# Designing a minibinder for a prolyl 4-hydroxylase domain protein

How does a small protein grip a surface crowded with charge? The site on this target, a prolyl 4-hydroxylase alpha subunit domain-containing protein from Actinomycetes, mixes arginines and acidic residues with a few hydrophobic side chains. Burying its polar groups strips them of water, a cost the binder must repay with well-placed partners.

The target sequence: MTAATTSLSPSWARREAHHEPYRWLATEPGDLFAPGVAEELAACFPEDGYVRLDTSDRESGKRYRNRSRAVDSSPQDGDDAGLPEPWRRLVDELRTGDYRTQVARVLGQEPASGLEIRLVRHGGGDWLGPHTDRADKLFSHIVYFNPGWRAEWGGCLEILPGEHDPAVARVVPCLGASALLCQAPNSWHQVTAVAPGAERERRSLLVHGLR

The starting binder, 66 residues long: MDDDNDQVSFYIEGKDPMIGVIRRNPRTGKVIISLYDDYGDPVGRSLVLDDDEFADFAQAAAALVR

The predicted pose of the binder on its target:
């Protein structure tokens, strides 16, 4: 047995998911990571390799504006810059450890066959409109790295019973908090706009489990 | 360097709509040409081009413009 400290705390997976309007769970800042890990990850959150995506002019389809970096793709920016060590360690743990089994237990589903992992930044005025995830996903796990995030800055994940319904829950993207959503035909959710006056951007890790 | 200032995007409409992105990596100076699906997921591999290769690409593409 190694003495190496793991990034994830085993206790987060003992929480029970909500069953309405679909299966989901929010974790508190101290739940997901071992002590000190969320702060370490936030301090070295990757700042390069993002692409800006903006679908606000589209008539239909998913509406959003963000900056996105795929973690598991080939080097797309033409250098061999990998992730900072704490991030590389987390990504390796997500792929090779008990994470997929832990998610399966929480959501009452079979373990995902694989993961797609992205880092996402929302600056002032960025948002993610109401949507459900693509049907080939089993789950989405959104993990937050925003020390000192103020609620009036927006950027909150909202759980929606339907595309046009008022939210039934909000998750403020505080450092170390997370939201785990089971993909379903009705798994509507959105991210509210980050206020133009927000003093920092909203930073998250997005893990999709594949069917 | 702010990578947001060195990017252009375009839509590819159709039954499988995509976002095409051409951007310059501020660390390496290379040009990256990528596709993303409607959900923002990468599609296929990116092209990674130095300045001469990108100039050749642009010239070849321009030769087919009607």
């Amino acid at each position: 047995m190694t003495a190496a400290t793991t990034s994830l705390s085993p206790s987060w997976a003992r929480r029970e998911a909500h069953h309405e309007p679909y299966r989901w769970l929010a974790t508190e800042p101290g739940d997901l990571f071992a002590p000190g890990v969320a702060e370490e990850l936030a301090a070295c959150f990757p700042e390069d390799g993002y692409v800006r995506l903006d679908t606000s002019d589209r008539e239909s389809g998913k509406r959003y504006r963000n900056r996105s970096r795929a973690v598991d793709s080939s080097p797309q920016d033409g250098d061999d810059a990998g992730l900072p060590e704490p991030w590389r360690r987390l990504v390796d743990e997500l792929r090779t450890g008990d994470y997929r089994t832990q998610v399966a237990r929480v959501l009452g589903q079979e373990p995902a066959s694989g993961l797609e992992i992205r880092l996402v930044r929302h600056g002032g005025g960025d948002w993610l409109g109401p949507h459900t995830d693509r049907a080939d996903k089993l789950f989405s796990h959104i993990v937050y790295f925003n020390p000192g995030w103020r609620a009036e800055w927006g950027g909150c994940l909202e759980i929606l019973p339907g595309e046009h319904d008022p939210a039934v829950a909000r998750v403020v993207p505080c450092l170390g908090a997370s939201a785990l959503l089971c993909q379903a035909p009705n798994s509507w959710h959105q991210v509210t706009a980050v206020a133009p006056g927000a003093e920092r951007e909203r930073r998250s890790l997005l893990v999709h489990g594949l069917r | 360097m702010d990578d947001d200032n060195d990017q252009v995007s375009f839509y590819i409409e159709g039954k499988d709509p995509m976002i095409g992105v051409i951007r310059r990596n501020p660390r390496t100076g290379k040009v990256i040409i990528s596709l993303y699906d409607d959900y923002g997921d990468p599609v296929g591999r990116s092209l990674v081009l130095d300045d001469d290769e990108f100039a050749d690409f642009a010239q070849a593409a321009a030769a087919l413009v009607r």

Every structure and outcome here comes from computation, and none from an assay. All mutations are in the binder, and each mutant is built on, and compared with, the best design so far.

## 1. R23Y

What does R23Y do to binding strength?

Prediction: binding strength increases, and R23Y is carried forward.

In the binder's second strand, arginine only grazes target G49, Y50 and V51. Tyrosine rests against V51, and its ring plausibly suits that hydrophobic side chain better. The binder also repositions, bringing its Q7 against V51 and its E13 to the backbone of target E59, so the benefit may not all be local.

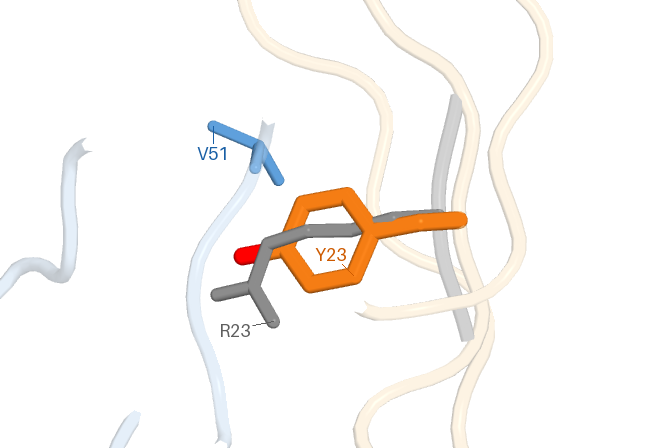
R23Y near target V51, with the old binder laid onto the new pose, the old side chain in gray, the new in orange and target residues in blue. Here and below, any dashes link polar atoms that lie close in one sampled model; a bond that most other predictions lack is treated as absent in the text.

## 2. D3I/Y11L/E13D/D38N

Is D3I/Y11L/E13D/D38N affinity-enhancing, affinity-reducing or affinity-neutral?

Prediction: strongly affinity-reducing, so the mutant is dropped.

I3 forfeits a salt bridge to target R121, and L11 a hydrogen bond to the target's D54 backbone. The shorter D13 loses its hydrogen bonds to target E59 and S60. N38 trades salt bridges with target R58 and R63 for hydrogen bonds to R58 and the K62 backbone. These polar losses could all matter, but the blame cannot be divided.

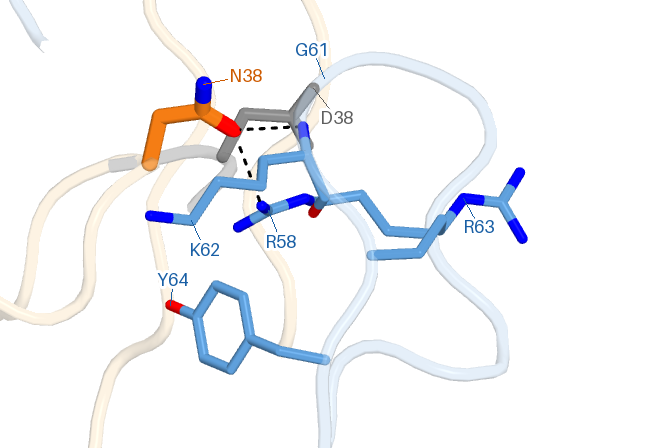
D38N with target R58, G61, K62, R63 and Y64.

## 3. N5E/D38L/Y39W/G40E

Should we expect N5E/D38L/Y39W/G40E to leave binding intact, or change it?

Prediction: it changes for the worse, and none of these mutations is kept.

E5 lets go of target G49 and Y50. In the loop after the binder's third strand, L38 cannot form the salt bridges to target R58 and R63, and W39 leaves target R63, L128 and H131 for R134. E40 gains a salt bridge to target K62 and a hydrogen bond to N66. The losses seem to outweigh the gains, though no mutation is isolated.

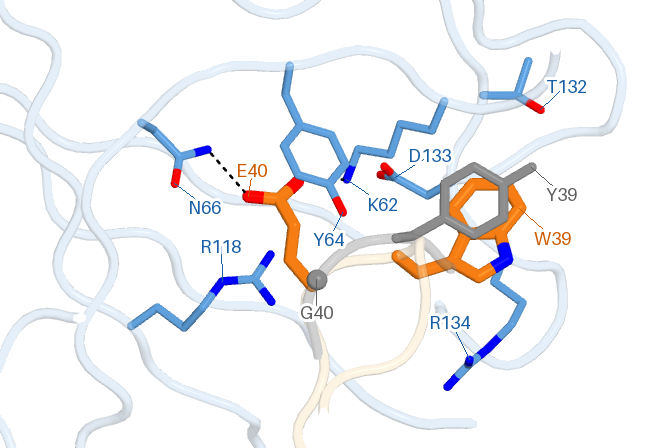
Y39W/G40E with target K62, Y64, N66, R118 and R134, the old binder laid onto the new pose.

## 4. R45S

How does R45S compare with the best design so far in affinity?

Prediction: it matches closely, and R45 stays.

This loop arginine only brushes target Q76, and serine finds no lasting partner. Removing a charge probably costs little when that charge is hardly engaged.

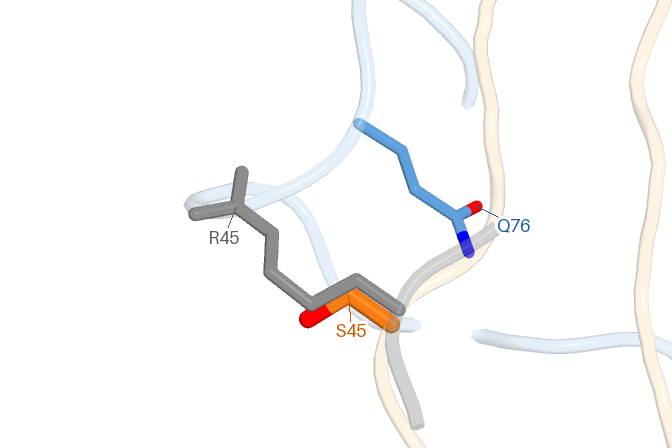
R45S near target Q76.

## 5. E13I

Would E13I bind the target better or worse?

Prediction: far worse, so E13 is retained.

From the loop after the binder's first strand, glutamate hydrogen-bonds to the backbone of target E59 and S60 and to the S60 side chain. Isoleucine cannot, and it disengages. The hydrogen bonds apparently outweigh any repulsion from E59, and the shorter aspartate in mutant 2 also fails to make them.

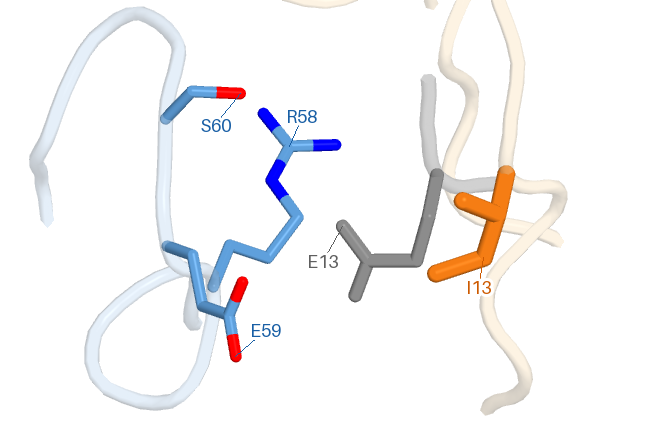
E13I with target R58, E59 and S60.

## 6. Y36W

Suppose we swap in Y36W. Is that an upgrade?

Prediction: no, a large downgrade, and Y36 stays.

Tyrosine in the binder's third strand lies against target V51 and L53. Tryptophan keeps both and reaches target S68, but binder E13 loses its backbone partners at target E59 and S60. The larger ring may disturb the fit elsewhere, so extra local contact can be a poor bargain.

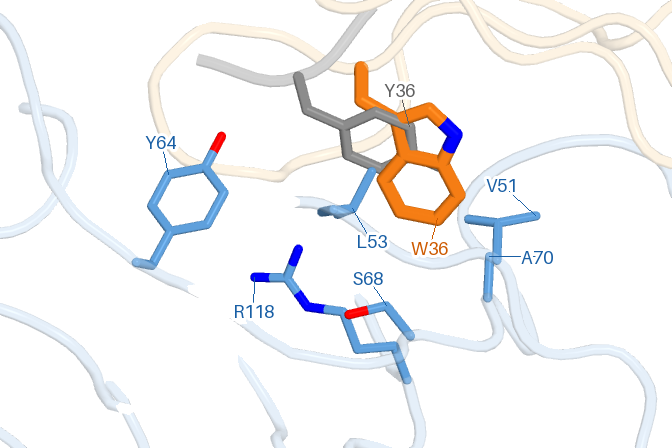
Y36W with target V51, L53, Y64, S68, A70 and R118.

## 7. Q7M

What effect does Q7M have on binding strength?

Prediction: binding strength falls sharply, and Q7 is kept.

Glutamine in the binder's first strand lies along target V51 and R52 and hydrogen-bonds to the R52 backbone. Methionine is similar in size but lacks the amide. The mutant cannot be placed reliably on the target, so its contacts are unknown, and the missing hydrogen bond is only a likely cause.

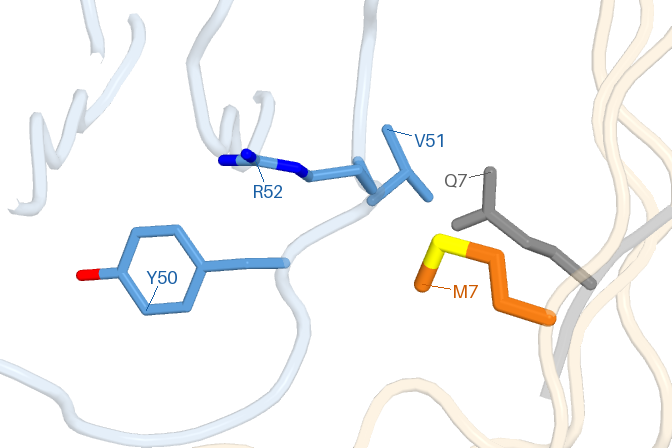
Q7M with target Y50, V51 and R52.

## 8. D4Q/Y11K/P17Y/D37Y

Does D4Q/Y11K/P17Y/D37Y enhance affinity, reduce it or leave it alone?

Prediction: it greatly reduces affinity, and the mutant is set aside.

Q4 and Y37 give up salt bridges to target R67 and R134, respectively. K11 pairs with target D57 but loses the D54 backbone hydrogen bond, while Y17 meets target T55 and R58 in place of S60. The binder settles differently, and its E13 leaves the target backbone. With so much changing, no single cause can be assigned.

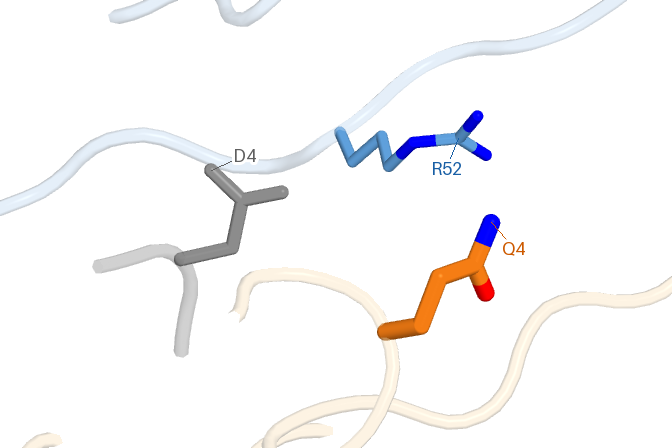
D4Q near target R52, with the old binder laid onto the new pose.

## 9. G40S

Will G40S preserve binding, or alter it?

Prediction: it alters binding for the better, and G40S joins R23Y.

Glycine in this binder loop makes only glancing contact with target L53, Y64 and R118. Serine nestles against Y64 and hydrogen-bonds to target N66, while its backbone bonds to R118. A small polar side chain appears to fill the space and satisfy a neighbouring amide.

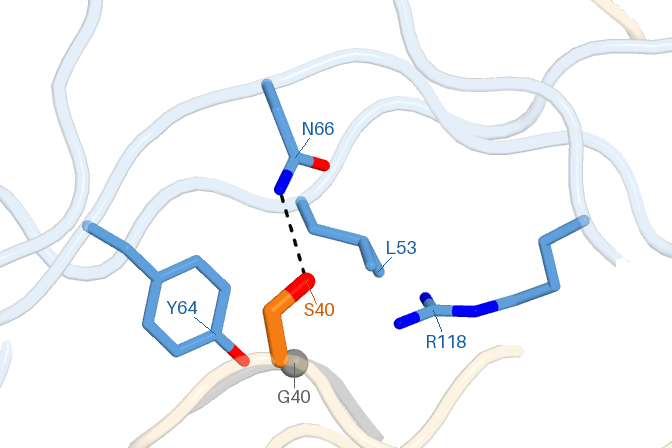
G40S with target L53, Y64, N66 and R118.

## 10. I19L

Where does I19L stand in affinity against the best design so far?

Prediction: about level, so I19 remains.

Isoleucine in the binder's second strand touches target L53, D54, T55 and Y64. Leucine keeps just L53 and Y64, which suggests that these hydrophobic contacts are the ones that count, and either isomer supplies them.

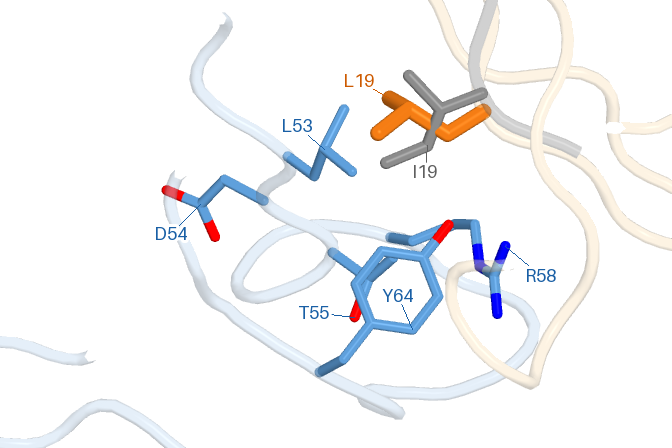
I19L with target L53, D54, T55, R58 and Y64.

## 11. P42W

Would P42W bind more tightly or more weakly?

Prediction: neither, and P42 stays.

This loop proline lies against target R118, and its backbone hydrogen-bonds to target R134. Tryptophan preserves both and spreads onto target A70, S73 and E116. Binder D41 gains salt bridges while binder R27 loses one. The contacts do not explain why the added surface earns nothing.

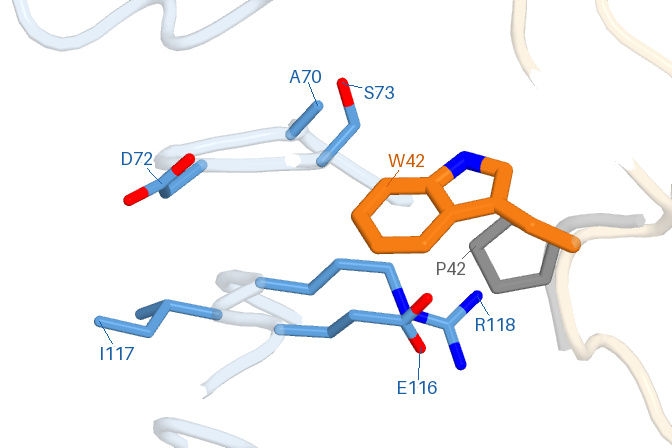
P42W with target A70, D72, S73, E116, I117 and R118.

## 12. D37Y

Suppose we make D37Y by itself. Is binding upgraded?

Prediction: no, it is heavily downgraded, and D37 is retained.

The loop aspartate forms a salt bridge with target R134, and its backbone hydrogen-bonds to target Y64. Tyrosine leans on R134 but keeps neither bond. Touching this arginine seems a poor substitute for pairing with its charge, which may also account for some of the loss in mutant 8.

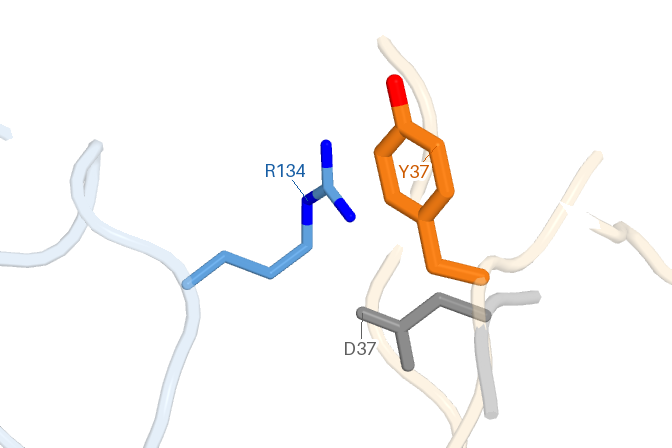
D37Y with target R134.

## 13. Y23I

How does binding strength respond to Y23I?

Prediction: it decreases markedly, so Y23 stays.

Both side chains contact target V51, yet with isoleucine, binder I19 slips from target D54 and Y64, and binder N5 from target G49. Hydrophobicity alone appears insufficient here. The flat ring may seat the binder in a way that a short, branched side chain cannot.

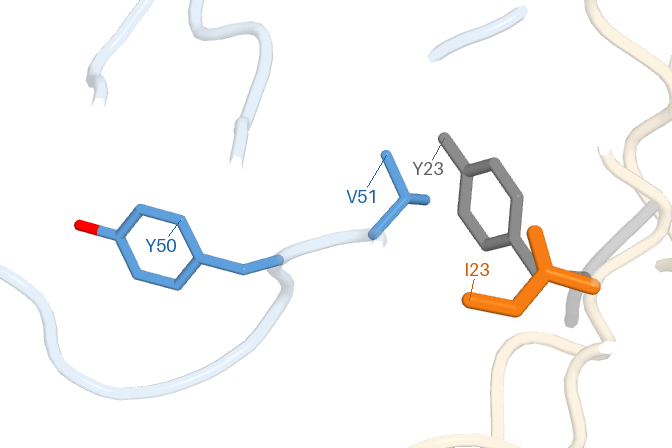
Y23I with target Y50 and V51.

## 14. S40A

Which is S40A: affinity-enhancing, affinity-reducing or affinity-neutral?

Prediction: affinity-reducing, and S40 is kept.

Alanine preserves the contact with target Y64 and the backbone bond to target R118, but loses the hydrogen bond to target N66. That points to the hydroxyl as serine's advantage. E40 also reaches N66 in mutant 3, but its companion mutations obscure its own effect.

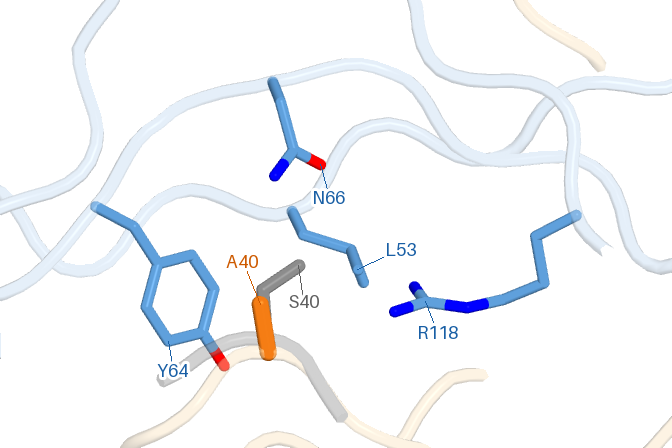
S40A with target L53, Y64, N66 and R118.

## 15. Y23R

Should we expect Y23R to leave binding as it is, or change it?

Prediction: it changes for the worse, and Y23 is retained.

With S40 now present, the restored arginine does lie against target V51, but binder Q7 no longer rests on target V51 and R52. Tyrosine, isoleucine and arginine can all reach V51, so the ring's advantage probably lies in how it positions the rest of the binder.

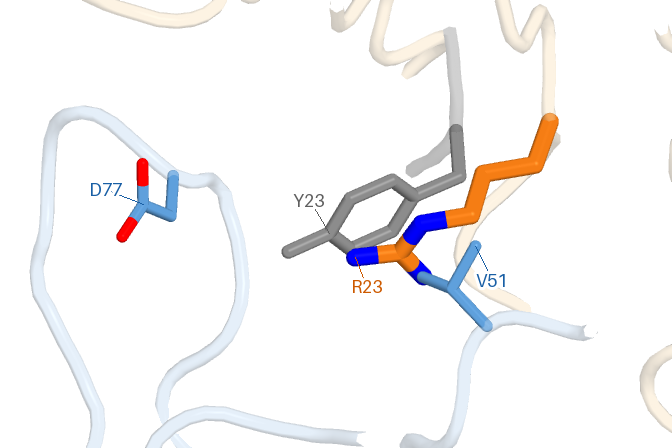
Y23R with target V51 and D77.

## 16. Y11F/M18K/I19L/Y39S

How does Y11F/M18K/I19L/Y39S compare in affinity with the best design so far?

Prediction: it comes out ahead, and the whole set is carried forward.

F11 stays against target D57 and R58 without tyrosine's hydrogen bond to the D54 backbone. K18, like methionine, only skims target R58, and L19 holds target L53 and Y64. S39 leaves target R63, keeps H131 and adds a hydrogen bond to the target's T132 backbone. That bond could help, and I19L alone is predicted to be neutral, but the gain belongs to the set.

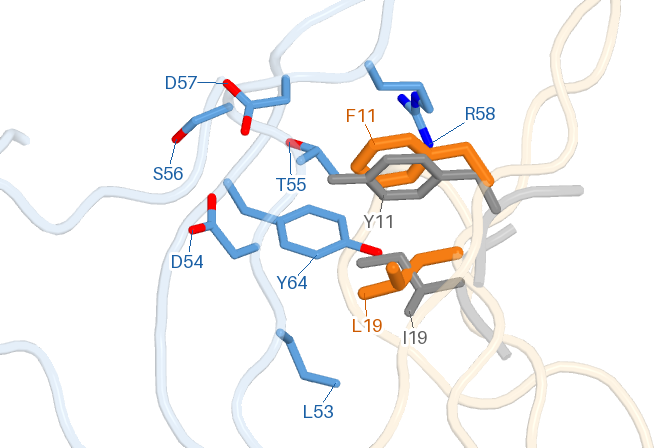
Y11F and I19L with target L53, D54, T55, D57, R58 and Y64.

## What this target wants

The best design overall carries Y11F/M18K/I19L/R23Y/Y39S/G40S and is predicted to bind far better than the start, with a confidently modelled interface.

Its sequence: MDDDNDQVSFFIEGKDPKLGVIYRNPRTGKVIISLYDDSSDPVGRSLVLDDDEFADFAQAAAALVR

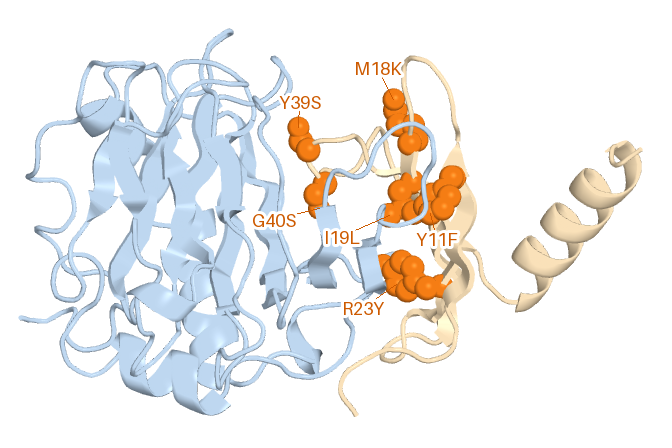
The final complex, with the target in pale blue, the binder in pale orange and side chains that differ from the start as orange spheres.

The predictions favor a hydrophobic centre over target V51, L53 and Y64: tyrosine at binder positions 23 and 36, with V21 and either leucine or isoleucine at 19.

Around it, they favor polar side chains of the right reach: binder Q7 for the target's R52 backbone, E13 for target E59 and S60, S40 for target N66, and D37 for target R134. Binder D38, paired with target R58 and R63, and F11 and S39 also belong to the best design, though these positions are only varied in combination.

The predictions argue against replacing Q7, E13 or D37 with hydrophobic residues, removing the ring at 23 or the hydroxyl at 40, and enlarging 36 to tryptophan. Binder positions 42 and 45 tolerate the changes tried, but extra contact alone is no guarantee of better predicted binding.